# Substitutions in a minibinder against a sulfotransferase

The starting design is a 63-residue minibinder that lays two helices and their connecting loop against a sulfotransferase. Every structure and outcome here comes from computer prediction, not from an assay.

Target sequence: MRSCRDNIYMITCPARTGSTMLVQLLRSHPDICSHSEVLSGNKITGVTGTYCRKSREQPDFLDRLTTERDRDPVKFLYKIVLDLQGKKVVGFKLKHDELVLPQYSRLRDEIVNDLDFRIIHLWRRNLLRRYLSWYVANNVTHVTLAVEGDAIPDMQPVRLDPRECQQNFETTQKREEEFRQLFARHPNFSIAYEEIVTGEPGKLASLLDFLGVSQQKLTTTTKKLGTDSLRSSIANFDELRSYFAGSPFAGFFEES

Starting design: MTPLEILEEIQKILDKAWNKELYGSPDPSFDNPAFLATMKAIWLMRSITREAYLAVLEEERKK

In silico complex, binder last:
């Protein structure tokens, strides 16, 4: 029933990994239809192209589309999300947290068994910066995204619990490995957030080769995550550094 | 408040609840039955609320 397609991808990652930046970078490519989080949230907000235009023309369009998504996520994926819209390649992002929801168990199983999907594993090397980003967003600012030019409020340094940090680092790495195994049969590509923002030589070019599209300079308006110094952002930085000294996580405390 | 405004406020509350439950823990318990039941309940409530919202919008258009 399903045709063989070499033009579909999914970005998957933990929360707070910089996936919005990657989505926007891919969206800047003329041959890529790059959706954001179309399978998450109370109302779909991450559609692009024709569906974004329809949402501006029809006030209830996104509500109707969300009803269709929630009624049958598998049908929504193949009918709406994977519509090329005149592009050569189409994809979306779906985070690890969402992939495990029982409402999406059929969707997860369908994607796992559909080896036409190219899987992009996005990860963040510095898990302390990831944990800090999550902590601030959930306990201080409630700001989940910064676009270029938006002011991010100044904040006082926060105090982090070393044991909670350690549990988060270990759980994140374990879940990243579990999802790599889940999609091990798929064509897959791994890219770290740090490789994107530092412009590590050839990494984005290799990603475009993996997706089967022409080389192109990619652009985004998304701001980099957590650019402030860790020492200035964490009130007990030295306590954490000492706690993790000699551990596999010690490198998260290097400031250069 | 109009019925439409009430439904819009409920949608905002449900969206905040969804985001808080799904992303408000550094280590969400994917195998925790209470967490999963909560997510299922929020999912159902937002679906019902959205259906009501669309029905109110349709009635507004018939005027």
């Amino acid at each position: 029933m399903r045709s063989c397609r070499d033009n579909i991808y999914m970005i998957t990652c933990p929360a707070r990994t910089g996936s919005t930046m990657l989505v926007q970078l891919l969206r800047s490519h003329p041959d890529i239809c790059s959706h954001s989080e179309v399978l998450s949230g109370n109302k779909i907000t991450g559609v692009t192209g024709t569906y974004c235009r329809k949402s501006r023309e029809q006030p209830d369009f996104l509500d109707r589309l969300t009803t269709e998504r929630d009624r049958d996520p598998v049908k929504f994926l193949y009918k709406i999300v994977l519509d090329l819209q005149g592009k050569k390649v189409v994809g979306f992002k779906l985070k690890h947290d969402e992939l495990v929801l029982p409402q999406y168990s059929r969707l997860r199983d369908e994607i796992v068994n559909d080896l036409d999907f190219r899987i992009i594993h996005l990860w963040r090397r510095n898990l302390l910066r990831r944990y800090l980003s999550w902590y601030v967003a959930n306990n201080v600012t409630h700001v989940t995204l910064a676009v270029e030019g938006d002011a991010i409020p100044d904040m006082q340094p926060v105090r982090l619990d070393p044991r909670e940090c350690q549990q988060n680092f270990e759980t994140t790495q374990k879940r990243e490995e579990e999802f790599r195994q889940l999609f091990a049969r798929h064509p897959n590509f791994s890219i770290a957030y740090e490789e994107i923002v530092t412009g590590e030589p050839g990494k984005l070019a290799s990603l475009l080769d993996f997706l089967g599209v022409s080389q192109q300079k990619l652009t985004t308006t998304t701001k980099k995550l957590g650019t402030d110094s860790l020492r200035s952002s964490i009130a007990n930085f030295d306590e954490l550094r000492s706690y993790f000294a000699g551990s596999p996580f010690a490198g998260f405390f290097e400031e250069s | 408040m109009t019925p439409l405004e009430i439904l819009e406020e409920i949608q905002k509350i449900l969206d905040k609840a969804w985001n808080k439950e799904l992303y408000g823990s550094p280590d969400p318990s994917f195998d925790n039955p209470a967490f999963l039941a909560t997510m299922k309940a929020i999912w159902l409530m937002r679906s019902i609320t959205r259906e009501a919202y669309l029905a109110v919008l349709e009635e507004e258009r018939k005027k």

On the first helix, binder Asp15 hydrogen bonds to the backbone of target Asn42, while binder Trp18 rests on target Leu101. The loop sets Phe30 against target Asp97, Val100 and Arg175. The second helix runs along an acidic stretch, where binder Arg46 and Arg50 form salt bridges with target Asp70, and binder Arg61 forms one with target Asp60.

Each round modifies the current lead, the best design so far, and is compared with it. Substitutions always refer to the binder.

## Round 1: G24H

G24H, in the first helix, scores about level with the starting design. Glycine only grazes target Trp134 and Asn138, and the much larger histidine does no more. Neighboring binder Tyr23 loses some contacts, including its packing on target Lys95 and Asp97, at no evident cost. The substitution is not kept.

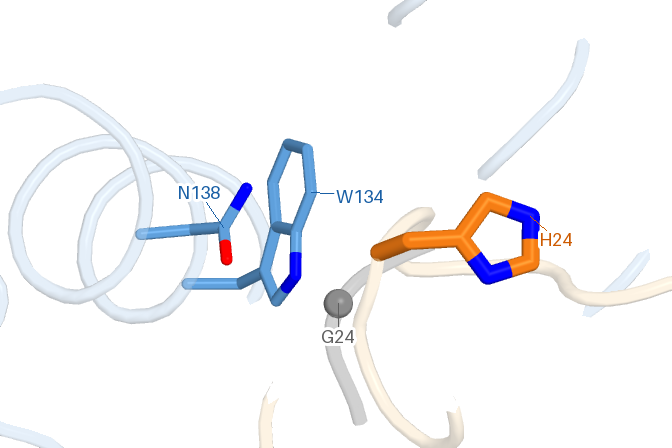
G24H beside target Trp134 and Asn138, with the old side chain in gray, the new one in orange and target residues in blue. Each close-up shows one of several predicted models, with close polar atoms joined by dashes; a bond that most other predictions lack is treated as absent in the text.

## Round 2: K40A

With K40A, predicted binding is essentially unchanged. This second-helix position only brushes target Gln103, whether it holds lysine or alanine, so the long, charged side chain seems to contribute little. The starting design remains the current lead.

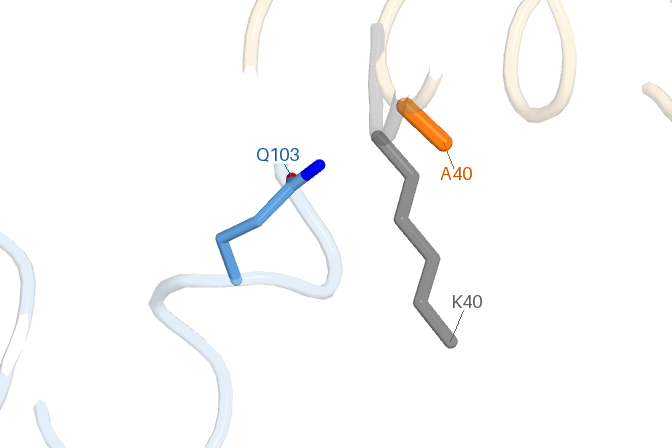
K40A near target Gln103.

## Round 3: L22A/L54A/L57V

The triple substitution L22A/L54A/L57V is predicted to bind worse. In the current lead, Leu22 of the first helix lies against target Asp97. On the second helix, Leu54 covers target Asp60, Asp63 and Arg64, and Leu57 also meets Asp60. Shortening all three plausibly removes useful packing, but the variant cannot be placed reliably on the target, and no single change can be blamed. It is dropped.

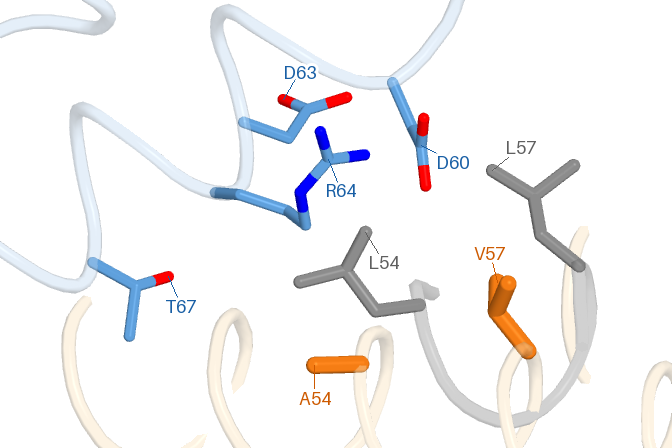
L54A and L57V with target Asp60, Asp63, Arg64 and Thr67.

## Round 4: R50Y

R50Y weakens the modelled interaction. From the second helix, Arg50 forms a salt bridge with target Asp70, packs against Asp63 and Thr66, and hydrogen bonds to Thr67 and the Asn42 backbone. Tyrosine reaches target Lys43 and Thr66 but engages neither aspartate, and binder Arg46 loses its salt bridge too. A neutral ring appears to be a poor match for this acidic patch, and arginine stays.

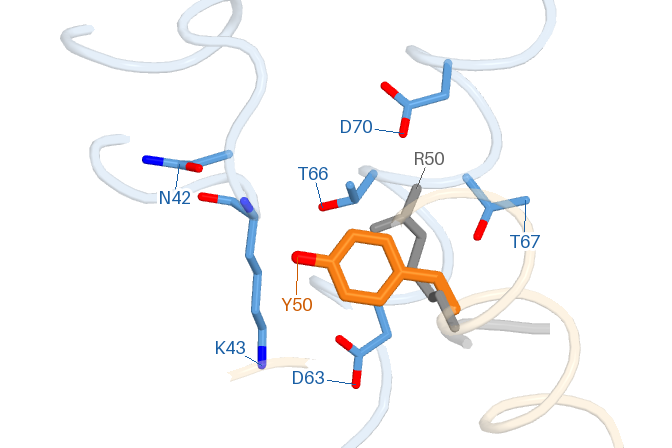
R50Y among target Asn42, Lys43, Asp63, Thr66, Thr67 and Asp70.

## Round 5: P28A/R46F/R50K

P28A/R46F/R50K scores far below the current lead. The original loop residue Pro28 accepts a backbone hydrogen bond from target Arg175, while Arg46 and Arg50 share target Asp70 and both contact Asn42. Alanine could loosen the loop, phenylalanine cannot form a salt bridge, and lysine offers fewer hydrogen bonds than arginine. These remain conjectures, because the variant has no dependable pose. It is discarded.

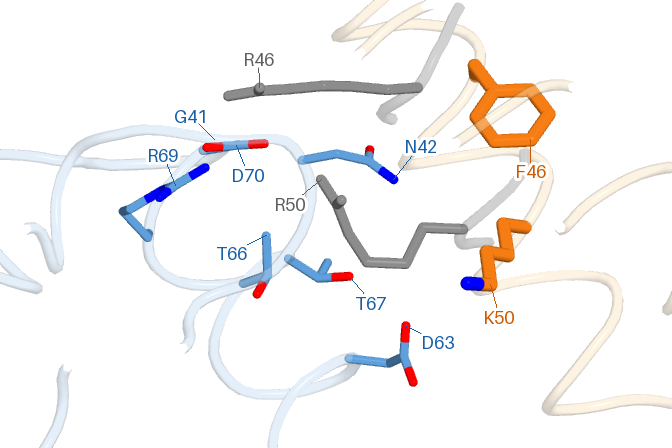
R50K and R46F, laid onto the earlier design's pose, near target Gly41, Asn42, Asp63, Arg69 and Asp70.

## Round 6: L54Y

The modelled interaction is about as strong with L54Y as without it. Leucine spans target Asp60, Asp63 and Arg64, whereas tyrosine rests on Arg64 alone. Contacts elsewhere are both gained and lost. The position evidently has room for a ring but draws no benefit from it, so leucine is retained.

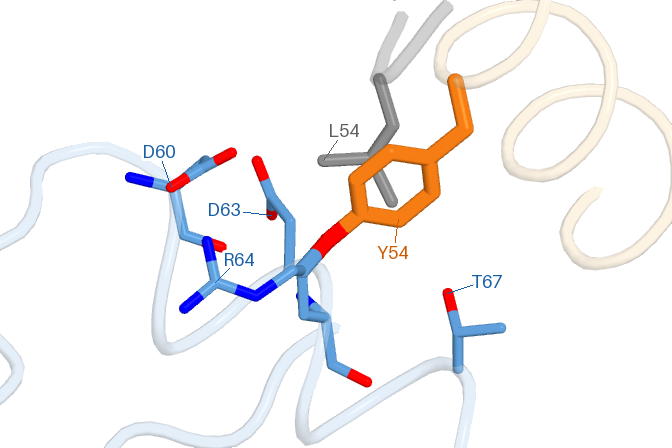
L54Y beside target Asp60, Asp63, Arg64 and Thr67.

## Round 7: G24S

G24S scores much like the current lead. Serine, like glycine and histidine, makes only glancing contact with target Trp134 and Asn138, suggesting that this side chain matters little. A distant salt bridge appears between binder Glu51 and target Arg71 without shifting the outcome. Glycine stays.

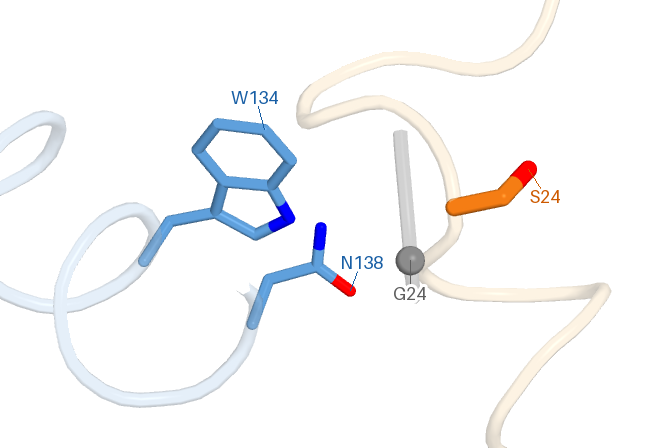
G24S next to target Trp134 and Asn138.

## Round 8: L22S/D27N/W43H

L22S/D27N/W43H is predicted to bind better. Ser22 gives up leucine's packing on target Asp97 and finds no stable partner. In the loop, Asp27 hydrogen bonds to target Gln167, whereas Asn27 bonds to Arg130, Thr172 and the Asn168 backbone and lies against Thr171. On the second helix, His43 keeps tryptophan's contacts with target Asp70 and Gln103 but not Tyr104.

An amide both donates and accepts hydrogen bonds, which may suit the loop site, and histidine may suit its polar neighbors. The individual contributions cannot be separated, and all three substitutions enter the current lead.

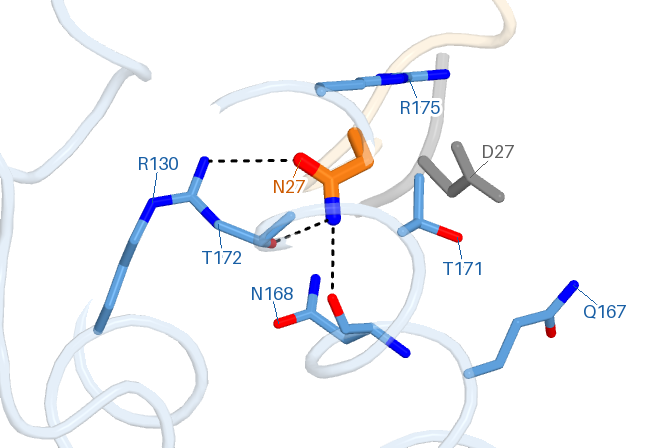
D27N with target Arg130, Gln167, Asn168, Thr171, Thr172 and Arg175.

## Round 9: R46Q

R46Q makes the modelled interaction much stronger. In the current lead, Arg46 hydrogen bonds to target Asn42 and the Gly41 backbone, and no longer has its salt bridge to Asp70. Glutamine keeps a hydrogen bond to Asn42 and packs against Gly41. The first helix also engages this target loop differently: Trp18 trades a hydrogen bond to Asn42 for packing on Ser40, while binder Asp15 and Asn19 gain contacts with Asn42.

A likely explanation is that a smaller, neutral side chain fits better than an unpaired positive charge, which in the starting design lies close to target Arg69. Gln46 is carried forward.

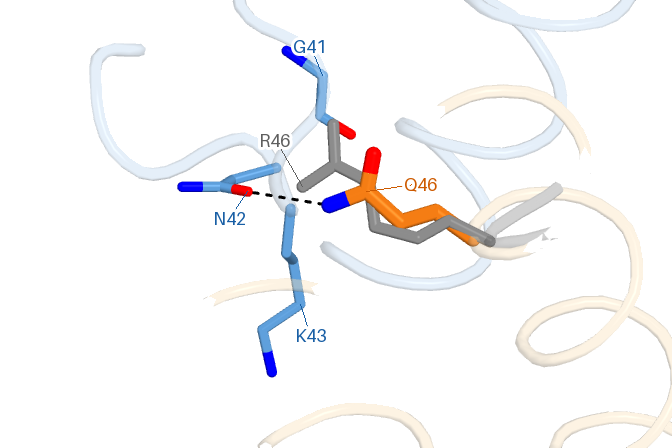
R46Q against target Gly41, Asn42 and Lys43.

## Round 10: N19G/F30W/R50T

N19G/F30W/R50T scores below the current lead. Glycine removes the hydrogen bond from Asn19 to target Asn42. Trp30 keeps phenylalanine's packing on target Val100, Arg175 and Phe179, and adds His96 and a hydrogen bond to Asp97. Thr50 still touches target Asp63 and Thr66 but lacks arginine's salt bridges to Asp63 and Asp70. The polar losses may outweigh the larger ring's gains, although tryptophan is not tested alone. None of the three is kept.

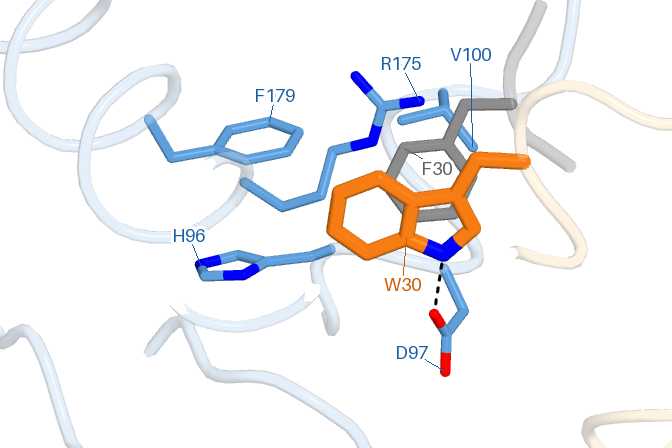
F30W among target His96, Asp97, Val100, Arg175 and Phe179.

## Round 11: S29A/F30R/R50Q

Predicted binding is far worse for S29A/F30R/R50Q. Loop residue Ser29 has little contact to lose, merely skimming target Arg175. Arginine at position 30, however, would put a positive charge beside that same Arg175, where phenylalanine packs, and Gln50 cannot supply the two salt bridges. Either could be costly, but the model finds no trustworthy placement in which to check. The current lead stands.

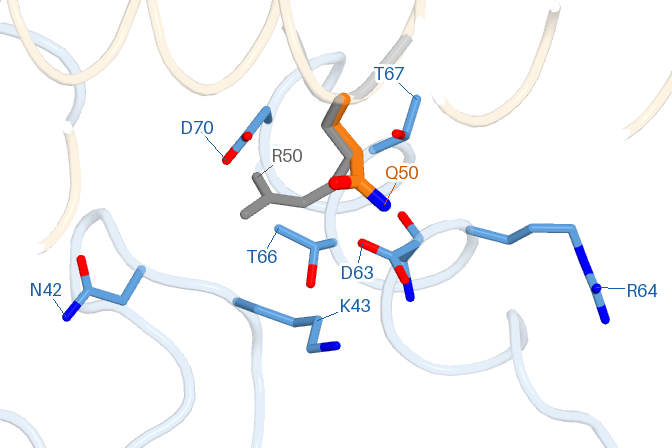
R50Q, laid onto the earlier design's pose, near target Asn42, Lys43, Asp63, Thr66 and Asp70.

## Round 12: S29N/R50K/L54F

S29N/R50K/L54F also falls far below the current lead. Asn29 is as peripheral as serine, and Phe54 adds target Asp60 to leucine's contacts with Asp63 and Arg64. Lys50 keeps the salt bridge to target Asp63 but loses Asp70 and contacts Asn42. Meanwhile, binder Trp18 and Asn19 lose their hold on Asn42. Positive charge alone may therefore be insufficient at position 50, though the other changes could contribute. The variant is set aside.

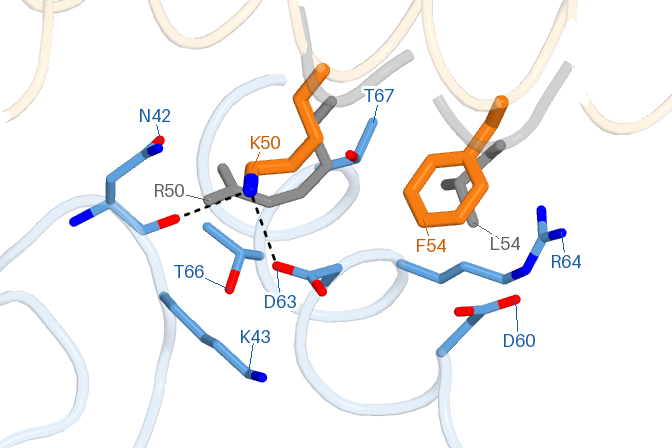
R50K and L54F with target Asn42, Lys43, Asp60, Asp63, Arg64 and Thr66.

## Round 13: Q46M

Q46M leaves the modelled interaction about the same. Methionine packs against target Asn42, replacing glutamine's hydrogen bond to that residue and its contact with Gly41. The hydrogen bond thus seems dispensable. Both side chains are neutral, flexible and similar in length, which supports the interpretation of round 9. Glutamine remains.

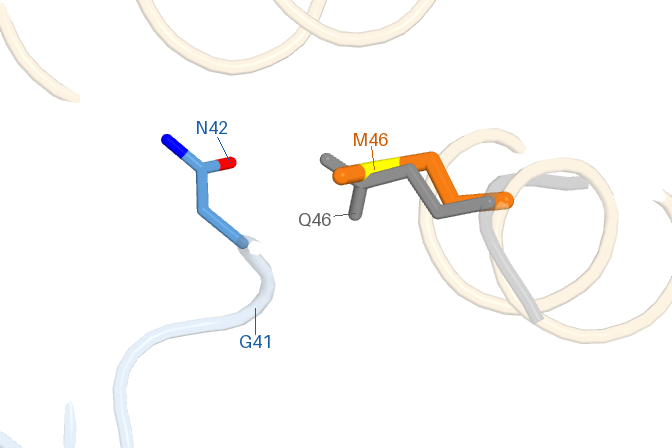
Q46M beside target Gly41 and Asn42.

## Round 14: W18F/N27D/Q46R

With W18F/N27D/Q46R, the modelled interaction gets much weaker. Phe18 keeps target Leu101 but loses tryptophan's reach to Ser40, Gly41 and Asn42. Asp27 holds neither of asparagine's partners, target Thr171 and Thr172. Arg46 packs on target Gly41 and Asn42 without glutamine's hydrogen bond. Reversing the large gain of round 9 probably explains part of the decline, and the smaller ring may add to it. The variant is not adopted.

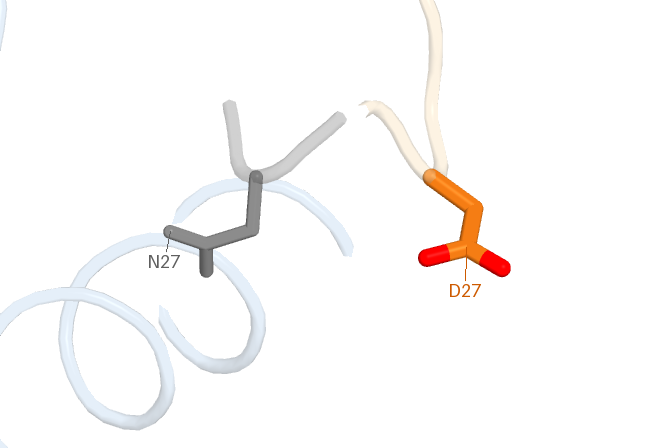
N27D, with the old binder laid onto the new pose and no target residue close enough to be drawn.

## Round 15: D15L/N19H/Y23F

D15L/N19H/Y23F, all in the first helix, is predicted to bind worse. Asp15 packs against target Asn42 and Asn19 hydrogen bonds to it, but their replacements scarcely reach it. Phe23 keeps tyrosine's backbone hydrogen bond to target Trp134, loses the one to Asn138, and packs on Trp134 and Thr144. The looser grip on Asn42 is a plausible cause, though not an isolated one. All three are left behind.

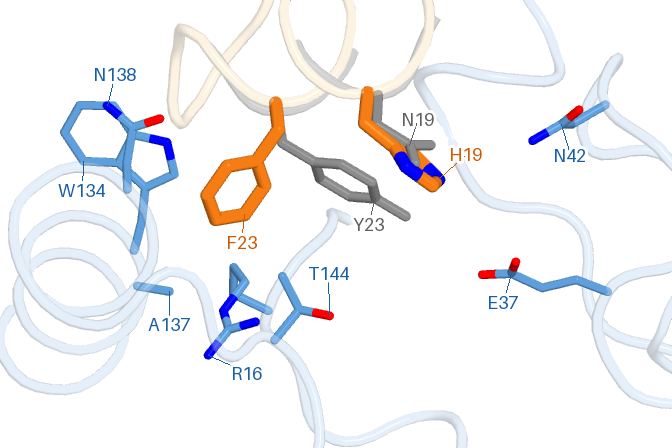
Y23F and N19H with target Arg16, Glu37, Asn42, Trp134, Asn138 and Thr144.

## Round 16: Y23T/P28H/R50K

Y23T/P28H/R50K scores far below the current lead. Thr23 retains only the backbone bond to target Trp134. His28 loses proline's packing on target Asp97 and its backbone bond to Arg175. Lys50 again pairs with target Asp63 but not Asp70, and binder Trp18 and Asn19 again release Asn42. The echo of round 12 points toward lysine without proving it responsible. The current lead is unchanged.

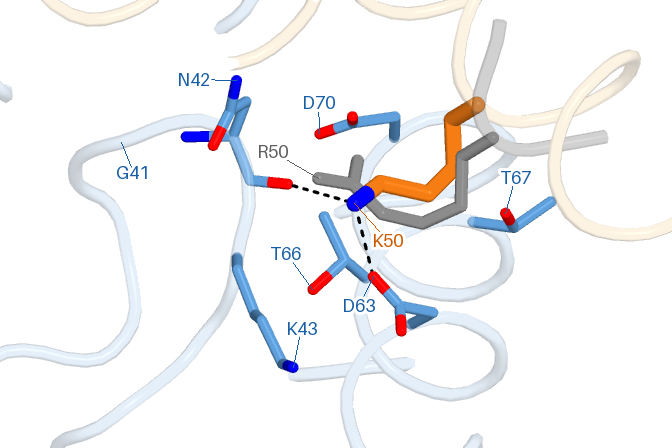
R50K among target Gly41, Asn42, Lys43, Asp63, Thr66 and Asp70.

## Round 17: S25T/P26E/N27D

The loop substitutions S25T/P26E/N27D score above the current lead. Thr25, like serine, only skirts target Trp134. Glu26 keeps proline's packing on Trp134 but gives up target Arg130, Tyr131 and Asn168. Asp27 stays against target Thr171 and exchanges asparagine's hydrogen bond to Thr172 for a salt bridge with Arg175. Elsewhere, binder Ser22 gains a hydrogen bond to target Asp97.

Aspartate makes no such salt bridge in the starting design or in round 14, so its value probably depends on the surrounding residues, and replacing proline may let the loop reposition. The three substitutions are kept together.

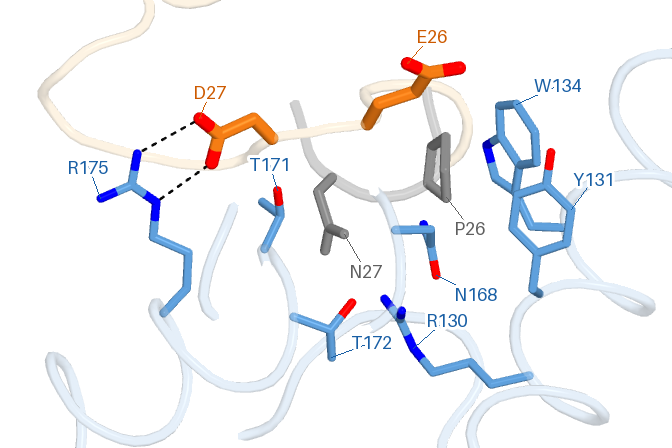
N27D and P26E with target Arg130, Tyr131, Trp134, Asn168, Thr171, Thr172 and Arg175.

## The final design

The round 17 variant is the best overall. It is predicted to bind far better than the starting design, and its interface is modelled with confidence. It carries L22S/S25T/P26E/W43H/R46Q, with position 27 back at its original aspartate.

Final design: MTPLEILEEIQKILDKAWNKESYGTEDPSFDNPAFLATMKAIHLMQSITREAYLAVLEEERKK

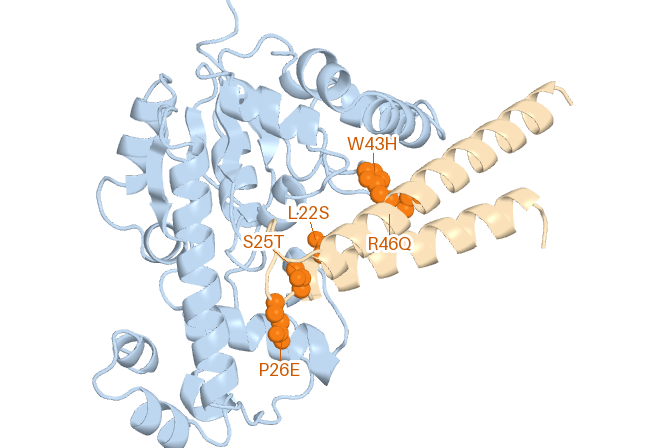
The final complex, with the target in pale blue, the binder in pale orange and side chains that differ from the start as orange spheres.

## What the target wants from a binder

The predictions favor a close fit around the target loop from Ser40 to Asn42. The clearest preference is for a neutral, flexible side chain at binder position 46, where glutamine and methionine do about equally well and arginine does much worse. Binder Trp18 supplies a broad ring spanning this loop and target Leu101, supported by the small polar residues Asp15 and Asn19, although these three are only ever changed in combination with other substitutions.

Along the target's acidic helix, the predictions favor arginine at binder position 50, paired with target Asp63 in the final design. Every variant that replaces it scores lower, though only tyrosine is tested alone. Binder His43 offers hydrogen bonds to target Asp70 and Gln103, and position 54 accepts either leucine or tyrosine.

In the binder's loop, the best model sets an aromatic Phe30 against target Val100, Pro28 against target Asp97, and the acidic Asp27 and Asp31 against target Arg175. Changing the side chain at binder position 24 or 40 makes little predicted difference. The predictions argue against restoring arginine at 46 or removing it from 50, and, less firmly, against a positive charge at 30 or shrinking the leucines at 54 and 57 together.